# Refining a helical minibinder against phosphoglycolate phosphatase

The target is phosphoglycolate phosphatase from Faecalibaculum. The site is a stretch of helical surface with neighbouring loops, where exposed hydrophobic side chains lie among charged ones, mostly acidic.

Target sequence: MADLILFDLDGTLTDPEEGITNSVVHALQTYGIQEFPSRCRRFIGPPLGPELQAVYGVDPVESVLRFREYFEQKGIYENKLYPDTVSVLKALREAGKTLVVATSKPLVFAERILNHFGIRQYFDGVFGATLDESKVLKSEIIADALAAFETRPAIMVGDRLHDIQGAAENGIPSVGLLSGFGSRQELESAGADYIRTSLTDALDLLLTAPEPLRAPEDGLNRSRT

Starting binder, 63 residues: MDLDMPPLDTLEDFLAWLRREYAEEAAENGTPGPEEDPEGFRRVLLRYYERWEEALYERRRAR

Co-folded model of the target and the binder:
Amino acid sequence: MADLILFDLDGTLTDPEEGITNSVVHALQTYGIQEFPSRCRRFIGPPLGPELQAVYGVDPVESVLRFREYFEQKGIYENKLYPDTVSVLKALREAGKTLVVATSKPLVFAERILNHFGIRQYFDGVFGATLDESKVLKSEIIADALAAFETRPAIMVGDRLHDIQGAAENGIPSVGLLSGFGSRQELESAGADYIRTSLTDALDLLLTAPEPLRAPEDGLNRSRT
Amino acid sequence: MDLDMPPLDTLEDFLAWLRREYAEEAAENGTPGPEEDPEGFRRVLLRYYERWEEALYERRRAR
């Protein structure tokens, strides 16, 4: 039974599509770049600055500051809970699970969102990125959460490849959710241990025993060092 | 680098001011400007952005 459950925020507990895409459109517009919000869904999940640089050639630090002009005032609240978020969190708390958020979103914004929706109370901890994105990788954020809770049996729940890879790098199993922004192919290619359509569809799994750590099948013993 | 930051009301004003001040100091010191050392400029940008945002917030709460 997994005692610790780590959740991504965007695309897992909340649907931030409106806020994030509007904030990207704003940032691009300040550079004179026109873009439709529907083409900005790719920016939900990965570290924002590097992705904007890769796609549009804009500065990865400056563009994030321009994004935040809109995000801090309006975009942060252009957000929705998934319909099953509260009921699943309640069920897991009633079962005695330790729940944490592990997000690549800046911690200060993640806390605001959780308080806005009145769901902060369900979490024993919140782990997020720094504002300057010096800590933004999912693997680092998951490692912080595991250290804080003494690396008990744990599982990561997320909707993008970064959630899956971050879990694998920390030696814990993962659940990929199709309800968010990642495709089945993305989650499978990243090596998700489980794929479910929603938090509800993952609930029975999260209430039961965690999967053991995966080991190389080729008989190699290099991981000790 | 330690700059005396004036009151700046918009992000665009802040960015223009900082880029100008960085370039002027670089020229005085014979070091790369913001276009030639974007990584160096980004570190200074983040440092002064936090100060600017805090100062802006305090000015908007005060009369």
């Amino acid at each position: 039974m997994a005692d610790l459950i780590l959740f991504d925020l965007d695309g897992t507990l909340t649907d931030p599509e409106e806020g994030i895409t509007n904030s990207v459109v704003h940032a691009l517009q300040t550079y004179g770049i026109q873009e439709f919000p529907s083409r900005c869904r790719r920016f939900i999940g990965p570290p924002l600055g590097p992705e904007l640089q890769a796609v549009y050639g804009v500065d990865p630090v400056e563009s994030v500051l321009r994004f935040r002009e809109y995000f801090e005032q309006k975009g942060i609240y252009e957000n929705k809970l998934y319909p099953d978020t509260v009921s699943v969190l309640k069920a897991l708390r009633e079962a005695g699970k330790t729940l944490v958020v592990a997000t690549s979103k800046p911690l200060v914004f993640a806390e605001r969102i959780l308080n806005h929706f009145g769901i902060r109370q369900y979490f024993d901890g919140v782990f997020g990125a720094t504002l300057d994105e010096s800590k933004v990788l999912k693997s680092e954020i998951i490692a912080d959460a595991l250290a804080a809770f003494e690396t008990r049996p744990a599982i990561m729940v997320g909707d993008r490849l970064h959630d899956i890879q971050g879990a694998a790098e920390n030696g814990i199993p993962s659940v990929g959710l199709l309800s968010g922004f990642g495709s089945r192919q993305e989650l499978e290619s990243a090596g998700a241990d489980y794929i479910r359509t929603s938090l509800t569809d993952a609930l029975d799994l999260l209430l039961t025993a965690p999967e053991p750590l995966r080991a190389p099948e080729d008989g190699l013993n290099r991981s000790r060092t | 680098m330690d700059l005396d930051m004036p009151p700046l009301d918009t992000l665009e004003d802040f960015l223009a001011w900082l880029r100008r001040e960085y370039a002027e100091e670089a020229a005085e010191n014979g070091t790369p400007g913001p276009e030639e050392d974007p990584e160096g400029f980004r570190r200074v940008l983040l440092r002064y952005y936090e100060r600017w945002e805090e100062a802006l917030y305090e000015r908007r709460r005060a009369r």

The binder's first helix lays Leu11 against target Leu65, Arg66 and Glu69, while its Glu12 and Arg19 form salt bridges to target Arg66 and Glu62, respectively. Its second helix runs from target Asp59 across Val61 and Leu65 toward Glu72. Every structure and shift in binding described here is computed, and none has been checked by measurement. Each round starts from the incumbent, the best design so far.

## Round 1: R42K, L46N and Y49I

Against the starting design, the R42K, L46N, Y49I variant ranks far lower for predicted binding. On the binder's second helix, Arg42 pairs with target Asp59, Leu46 touches target Val61 and Asp132, and Tyr49 rests on target Leu65. The variant cannot be placed reliably, and the damage cannot be assigned to any one change.

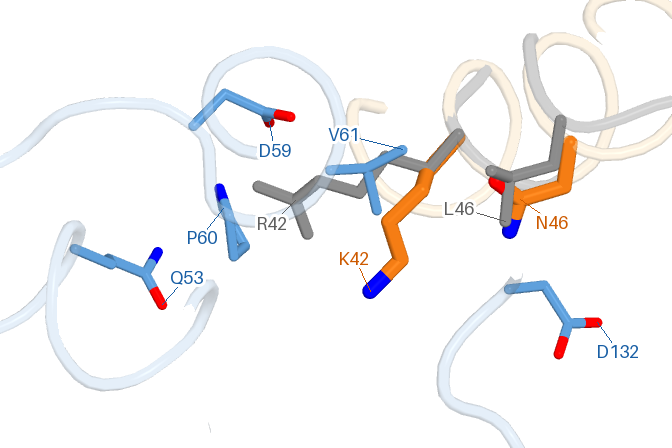
R42K and L46N overlaid on the earlier pose, with old side chains gray, new ones orange, and target residues including Asp59, Val61 and Asp132 blue. Dashes in these pictures mark polar contacts in a single prediction; the discussion ignores those that don't recur across predictions.

## Round 2: L15D and L46R

The L15D, L46R variant loses much of its predicted affinity and has no convincing placement. Binder Leu15, on the first helix, lies against target Glu62, so an aspartate there may be repelled. Arginine at binder position 46 would also bring charge beside the target's nonpolar Val61.

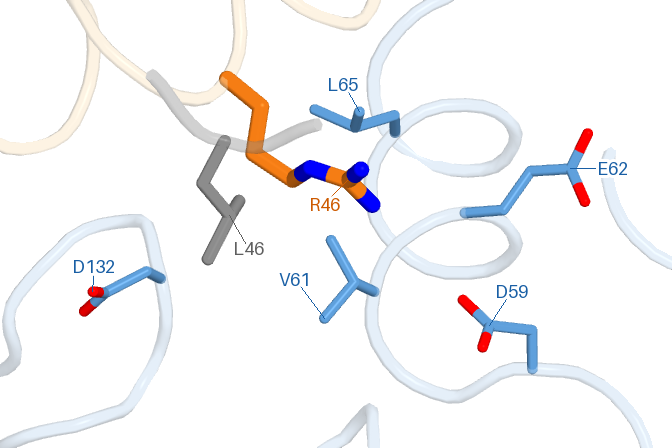
L46R with target Asp59, Val61, Glu62, Leu65 and Asp132.

## Round 3: L45F and E53K

With L45F and E53K, the modelled interface is likely far worse than the incumbent's. Binder Leu45 sits on target Val61 and Leu65, where a ring may be too bulky. Lysine in place of binder Glu53 ought to suit the nearby target Glu72, but with paired changes and no dependable pose, its own effect is unknown.

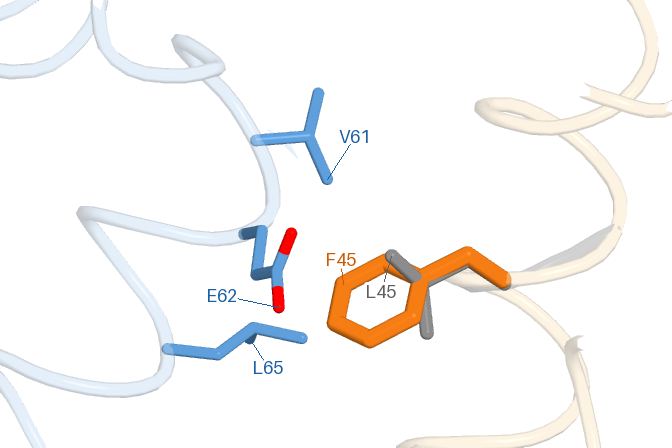
L45F overlaid on the earlier pose, beside target Val61, Glu62 and Leu65.

## Round 4: E53H

The E53H variant's predicted affinity increases, and it becomes the incumbent. The binder's glutamate holds a negative charge close to target Glu72, whereas histidine hydrogen-bonds to that residue and nestles against both it and target Leu131. The gain probably comes from exchanging repulsion for a polar bond and some ring packing.

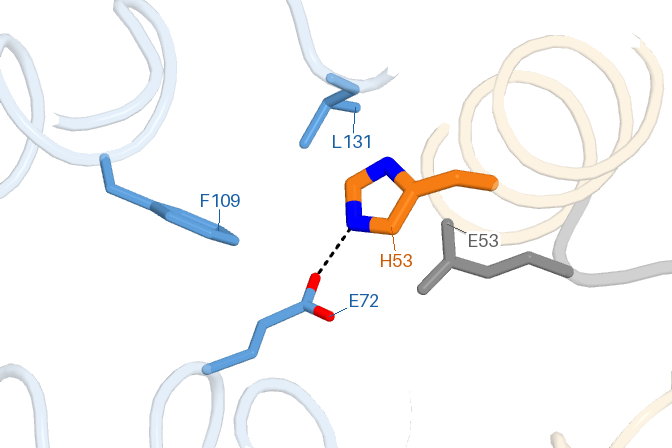
E53H with target Glu72, Phe109 and Leu131.

## Round 5: R42K

With R42K alone, modelled binding drops steeply, and no reliable pose emerges. Besides its salt bridge to target Asp59, binder Arg42 lies along target Pro60 and Val61. Lysine keeps the charge, so the flat shape or hydrogen-bonding geometry of the guanidinium group seems to matter.

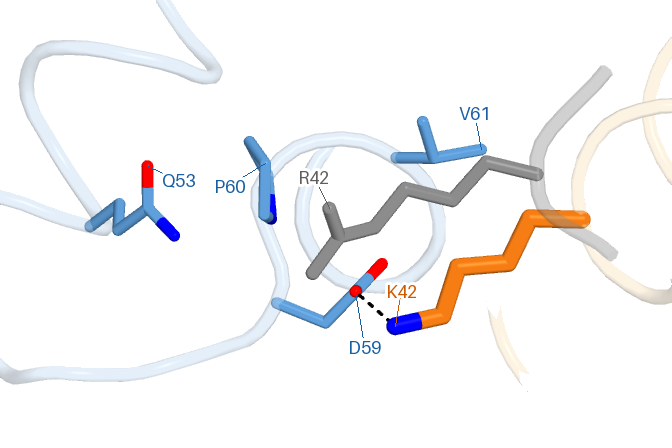
R42K with target Gln53, Asp59, Pro60 and Val61.

## Round 6: E50A and E54D

Compared with the incumbent, the E50A, E54D variant ranks higher for predicted binding, and both changes carry forward. Binder Glu50 sits near the like charge of target Asp132; alanine removes that charge and only grazes target Leu131 and Asp132. Binder Leu46 also picks up target Glu133. Binder position 54 makes no lasting contact either way, so relief of repulsion at 50 is plausible, though not isolated.

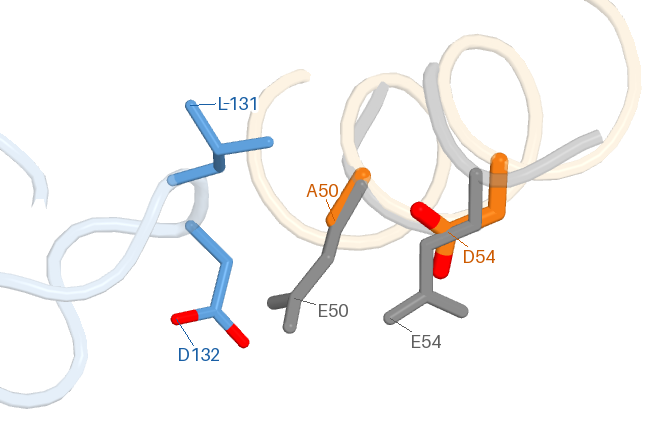
E50A and E54D with target Leu131 and Asp132.

## Round 7: P7V, E12D and H53D

The P7V, E12D, H53D variant suffers a large loss of predicted affinity. Binder position 7, in a loop, has no stable target contact, and Asp12 keeps the salt bridge to target Arg66. Binder Asp53 is the likeliest cause, since it gives up the hydrogen bond and returns a negative charge beside target Glu72. New contacts from binder Ala50 and Tyr57 to target Leu131 and Arg112 do not compensate.

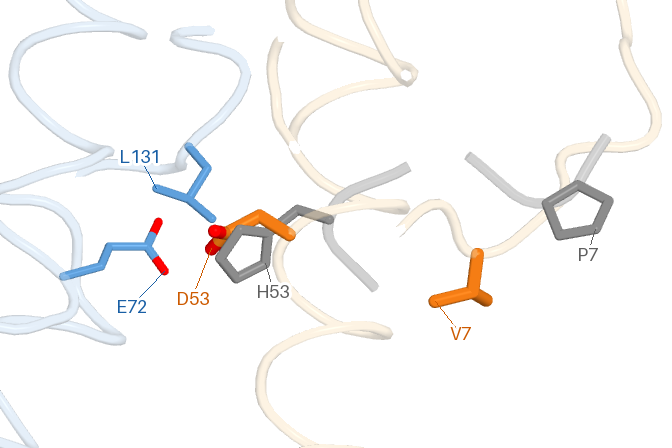
H53D and P7V, with target Glu72 and Leu131.

## Round 8: L46Y

For L46Y, the computed interface is likely much poorer than the incumbent's. The tyrosine retains leucine's contacts with target Val61, Asp132 and Glu133 and adds a hydrogen bond to Glu133, while binder Tyr49 loses a contact with target Arg68. The larger ring may disturb its neighbours, but the contacts hardly explain so large a fall.

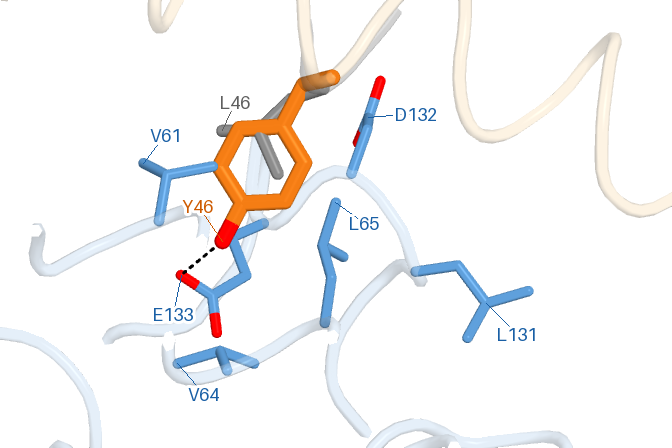
L46Y among target Val61, Leu65, Leu131, Asp132 and Glu133.

## Round 9: L15F, L46F and Y49I

Predicted affinity decreases sharply with L15F, L46F and Y49I, leaving no trustworthy pose. In the incumbent, binder Tyr49 spans target Leu65, Arg68 and Leu131, a reach isoleucine probably lacks. The phenylalanines may also crowd target Glu62 and Val61, so staying hydrophobic appears insufficient.

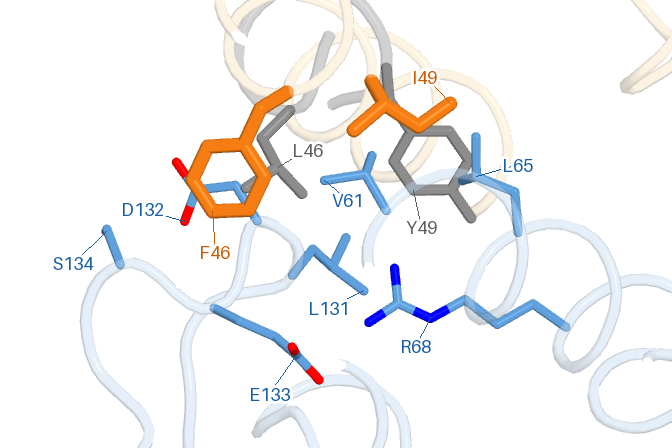
L46F and Y49I with target Val61, Leu65, Arg68 and Leu131 through Ser134.

## Round 10: R42I

On trying R42I, modelled binding falls heavily and the binder's placement becomes uncertain. Isoleucine could in principle pack against target Pro60 and Val61, but it offers target Asp59 no polar partner, which may be the trouble.

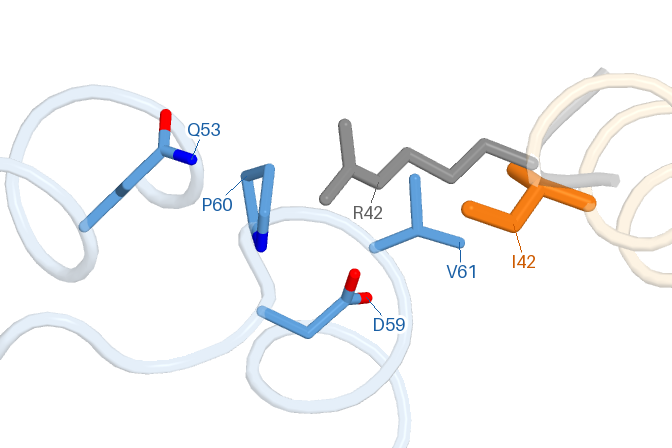
R42I beside target Asp59, Pro60 and Val61.

## Round 11: L11A, R42Q and Y49T

Set beside the incumbent, the L11A, R42Q, Y49T variant ranks far lower for predicted binding, with no well-defined pose. Shortening binder Leu11 and Tyr49 presumably uncovers target Leu65, while glutamine cannot form a salt bridge to target Asp59. Any of these could contribute.

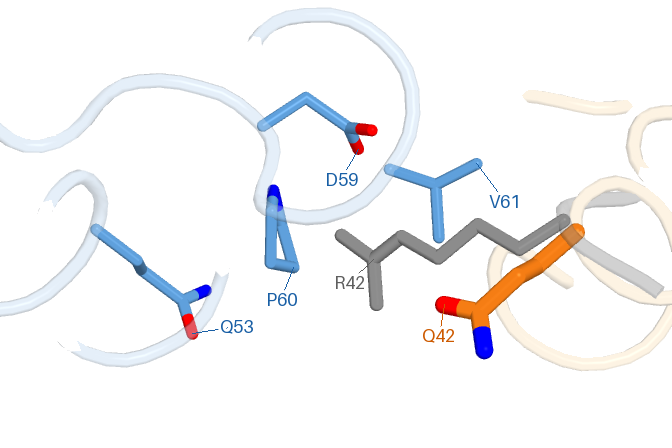
R42Q overlaid on the earlier pose, near target Asp59, Pro60 and Val61.

## Round 12: E12D, H53Y and Y57E

The E12D, H53Y, Y57E variant gains predicted affinity and takes over as incumbent. Binder Tyr53 keeps histidine's interactions with target Glu72 and Leu131, adds a hydrogen bond to target Arg112, and reaches target Val108 and Phe109. Binder Arg60 also gains a salt bridge to target Glu72.

The new acids look less comfortable. Binder Asp12 still pairs with target Arg66 but lies near target Glu69, and binder Glu57, replacing a tyrosine with no persistent contact, approaches target Glu72. The broader fit of Tyr53 may outweigh these repulsions, although the gain belongs to the three changes together.

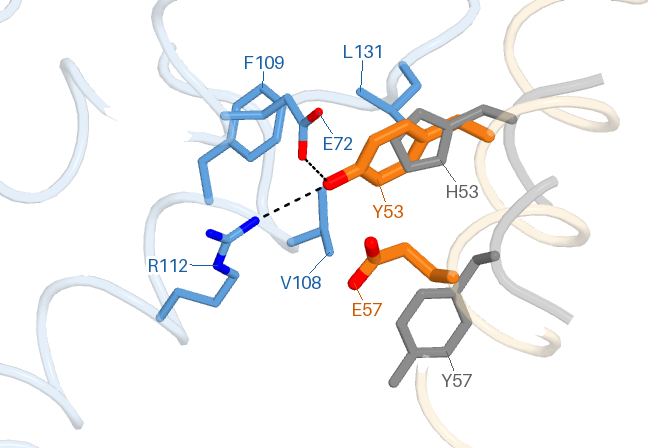
H53Y and Y57E with target Glu72, Val108, Phe109, Arg112 and Leu131.

## Round 13: L45F and Y49Q

The predicted interface with L45F and Y49Q is likely far worse than the incumbent's. Binder Phe45 adds target Glu62 to its contacts, but Gln49 touches target Val61 and Leu65 without reaching Arg68 or Leu131. Binder Arg42 also slips off target Pro60. Lost aromatic packing at 49, extra bulk at 45, or both could be responsible.

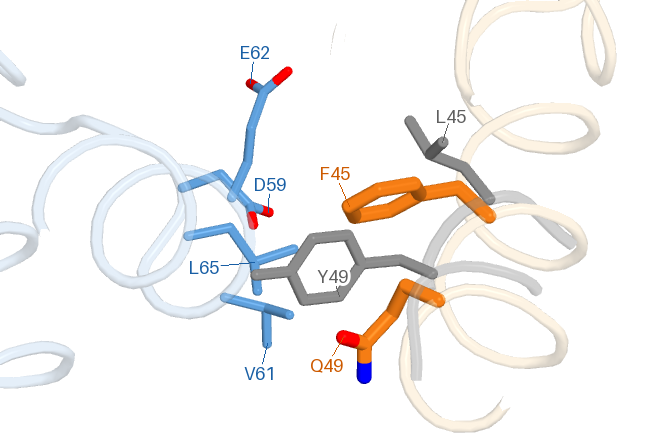
Y49Q and L45F, with the old binder overlaid on the new pose, near target Asp59, Val61, Glu62 and Leu65.

## Round 14: D12E and R42H

Predicted affinity is roughly maintained with D12E and R42H, and the incumbent stays. Binder His42 hydrogen-bonds to target Asp59 and still lies against Pro60 and Val61, suggesting that a flat, nitrogen-bearing ring can stand in for arginine. Binder Glu12 keeps its salt bridge without the unfavourable approach to target Glu69, while binder Leu45 and Tyr53 lose target Val61 and Val108, respectively. Gains and losses may be cancelling.

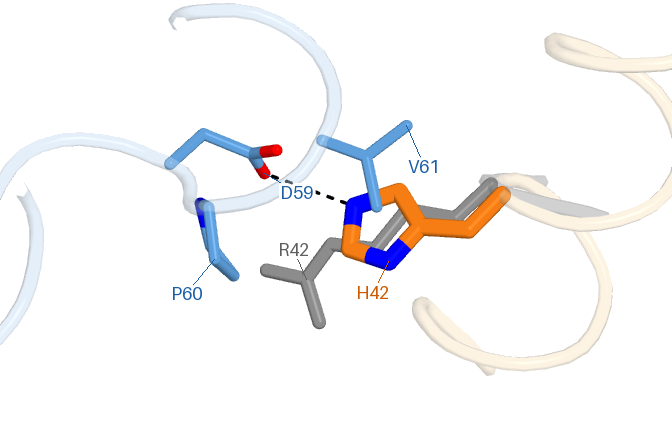
R42H with target Asp59, Pro60 and Val61.

## Round 15: L45I and Y49V

With L45I and Y49V, modelled binding drops. Binder Ile45 loses target Leu65, and Val49 trades target Arg68 and Leu131 for Asp132. Farther along the helix, binder Ala50 leaves target Leu131 and Tyr53 disengages from target Glu72, so the beta-branched pair may seat the whole helix less well.

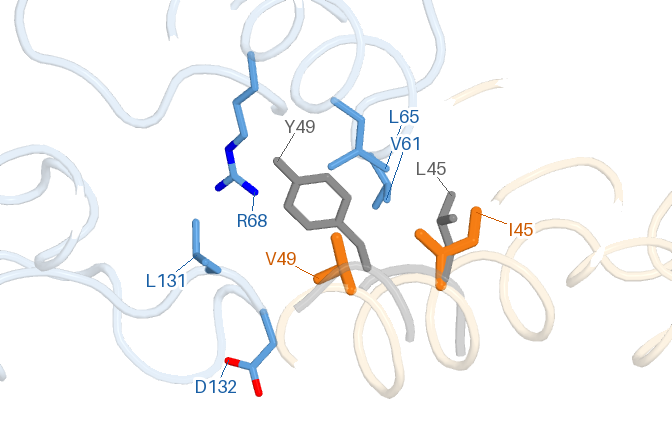
Y49V and L45I with target Val61, Leu65, Arg68, Leu131 and Asp132.

## Round 16: Y49F and A50G

Relative to the incumbent, the Y49F, A50G variant ranks far lower for predicted binding. Binder Phe49 preserves tyrosine's packing partners, but Gly50 only brushes target Leu131, where alanine rests on both Leu131 and Asp132. Binder Tyr53 also loses its hydrogen bond to target Glu72. Glycine may loosen the helix, though a role for the missing hydroxyl at 49 cannot be excluded.

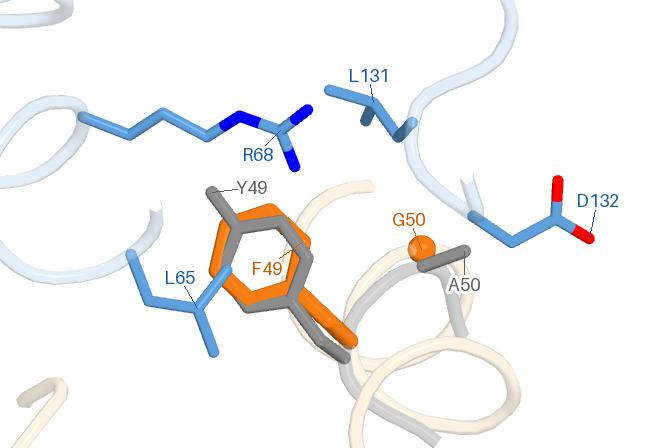
Y49F and A50G with target Leu65, Arg68, Leu131 and Asp132.

## The resulting design

The best design is that of round 12, which carries E12D, E50A, E53Y, E54D and Y57E and ranks far above the start for predicted binding, with a confidently modelled interface.

Final sequence: MDLDMPPLDTLDDFLAWLRREYAEEAAENGTPGPEEDPEGFRRVLLRYYARWYDALEERRRAR

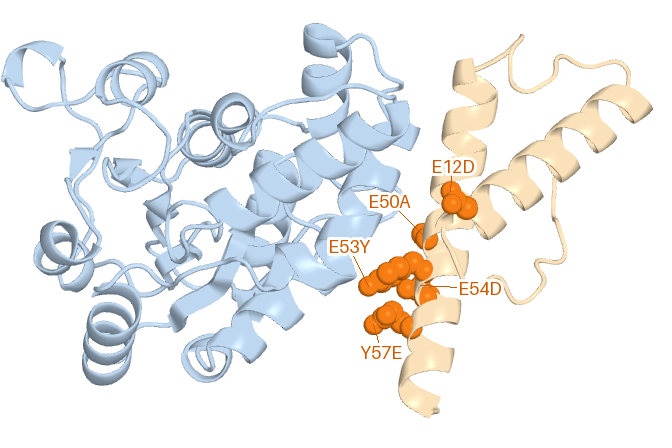
The final complex, with the target pale blue, the binder pale orange and side chains that differ from the start as orange spheres.

## What this target wants from a binder

The predictions favor a closely fitted hydrophobic centre, with binder Leu11, Leu45, Leu46 and Tyr49 covering the patch around target Val61 and Leu65, and binder Leu15 alongside. Of these, only position 46 is tested alone. At one edge, target Asp59 is best served by arginine, or perhaps histidine, at binder position 42. At the other, binder position 53 suits an aromatic hydrogen-bond donor to target Glu72, with tyrosine reaching farthest. Alanine fits at binder position 50, and either acid at 12 pairs with target Arg66.

The predictions disfavor lysine or isoleucine at binder position 42, tyrosine at 46, and acids at 53 and probably 50. Combined changes also argue against phenylalanine at 45, smaller nonaromatic residues at 49 and glycine at 50. Overall, they favor preserving the central packing while replacing the second helix's acids at 50 and 53 with side chains that fit the acidic rim opposite.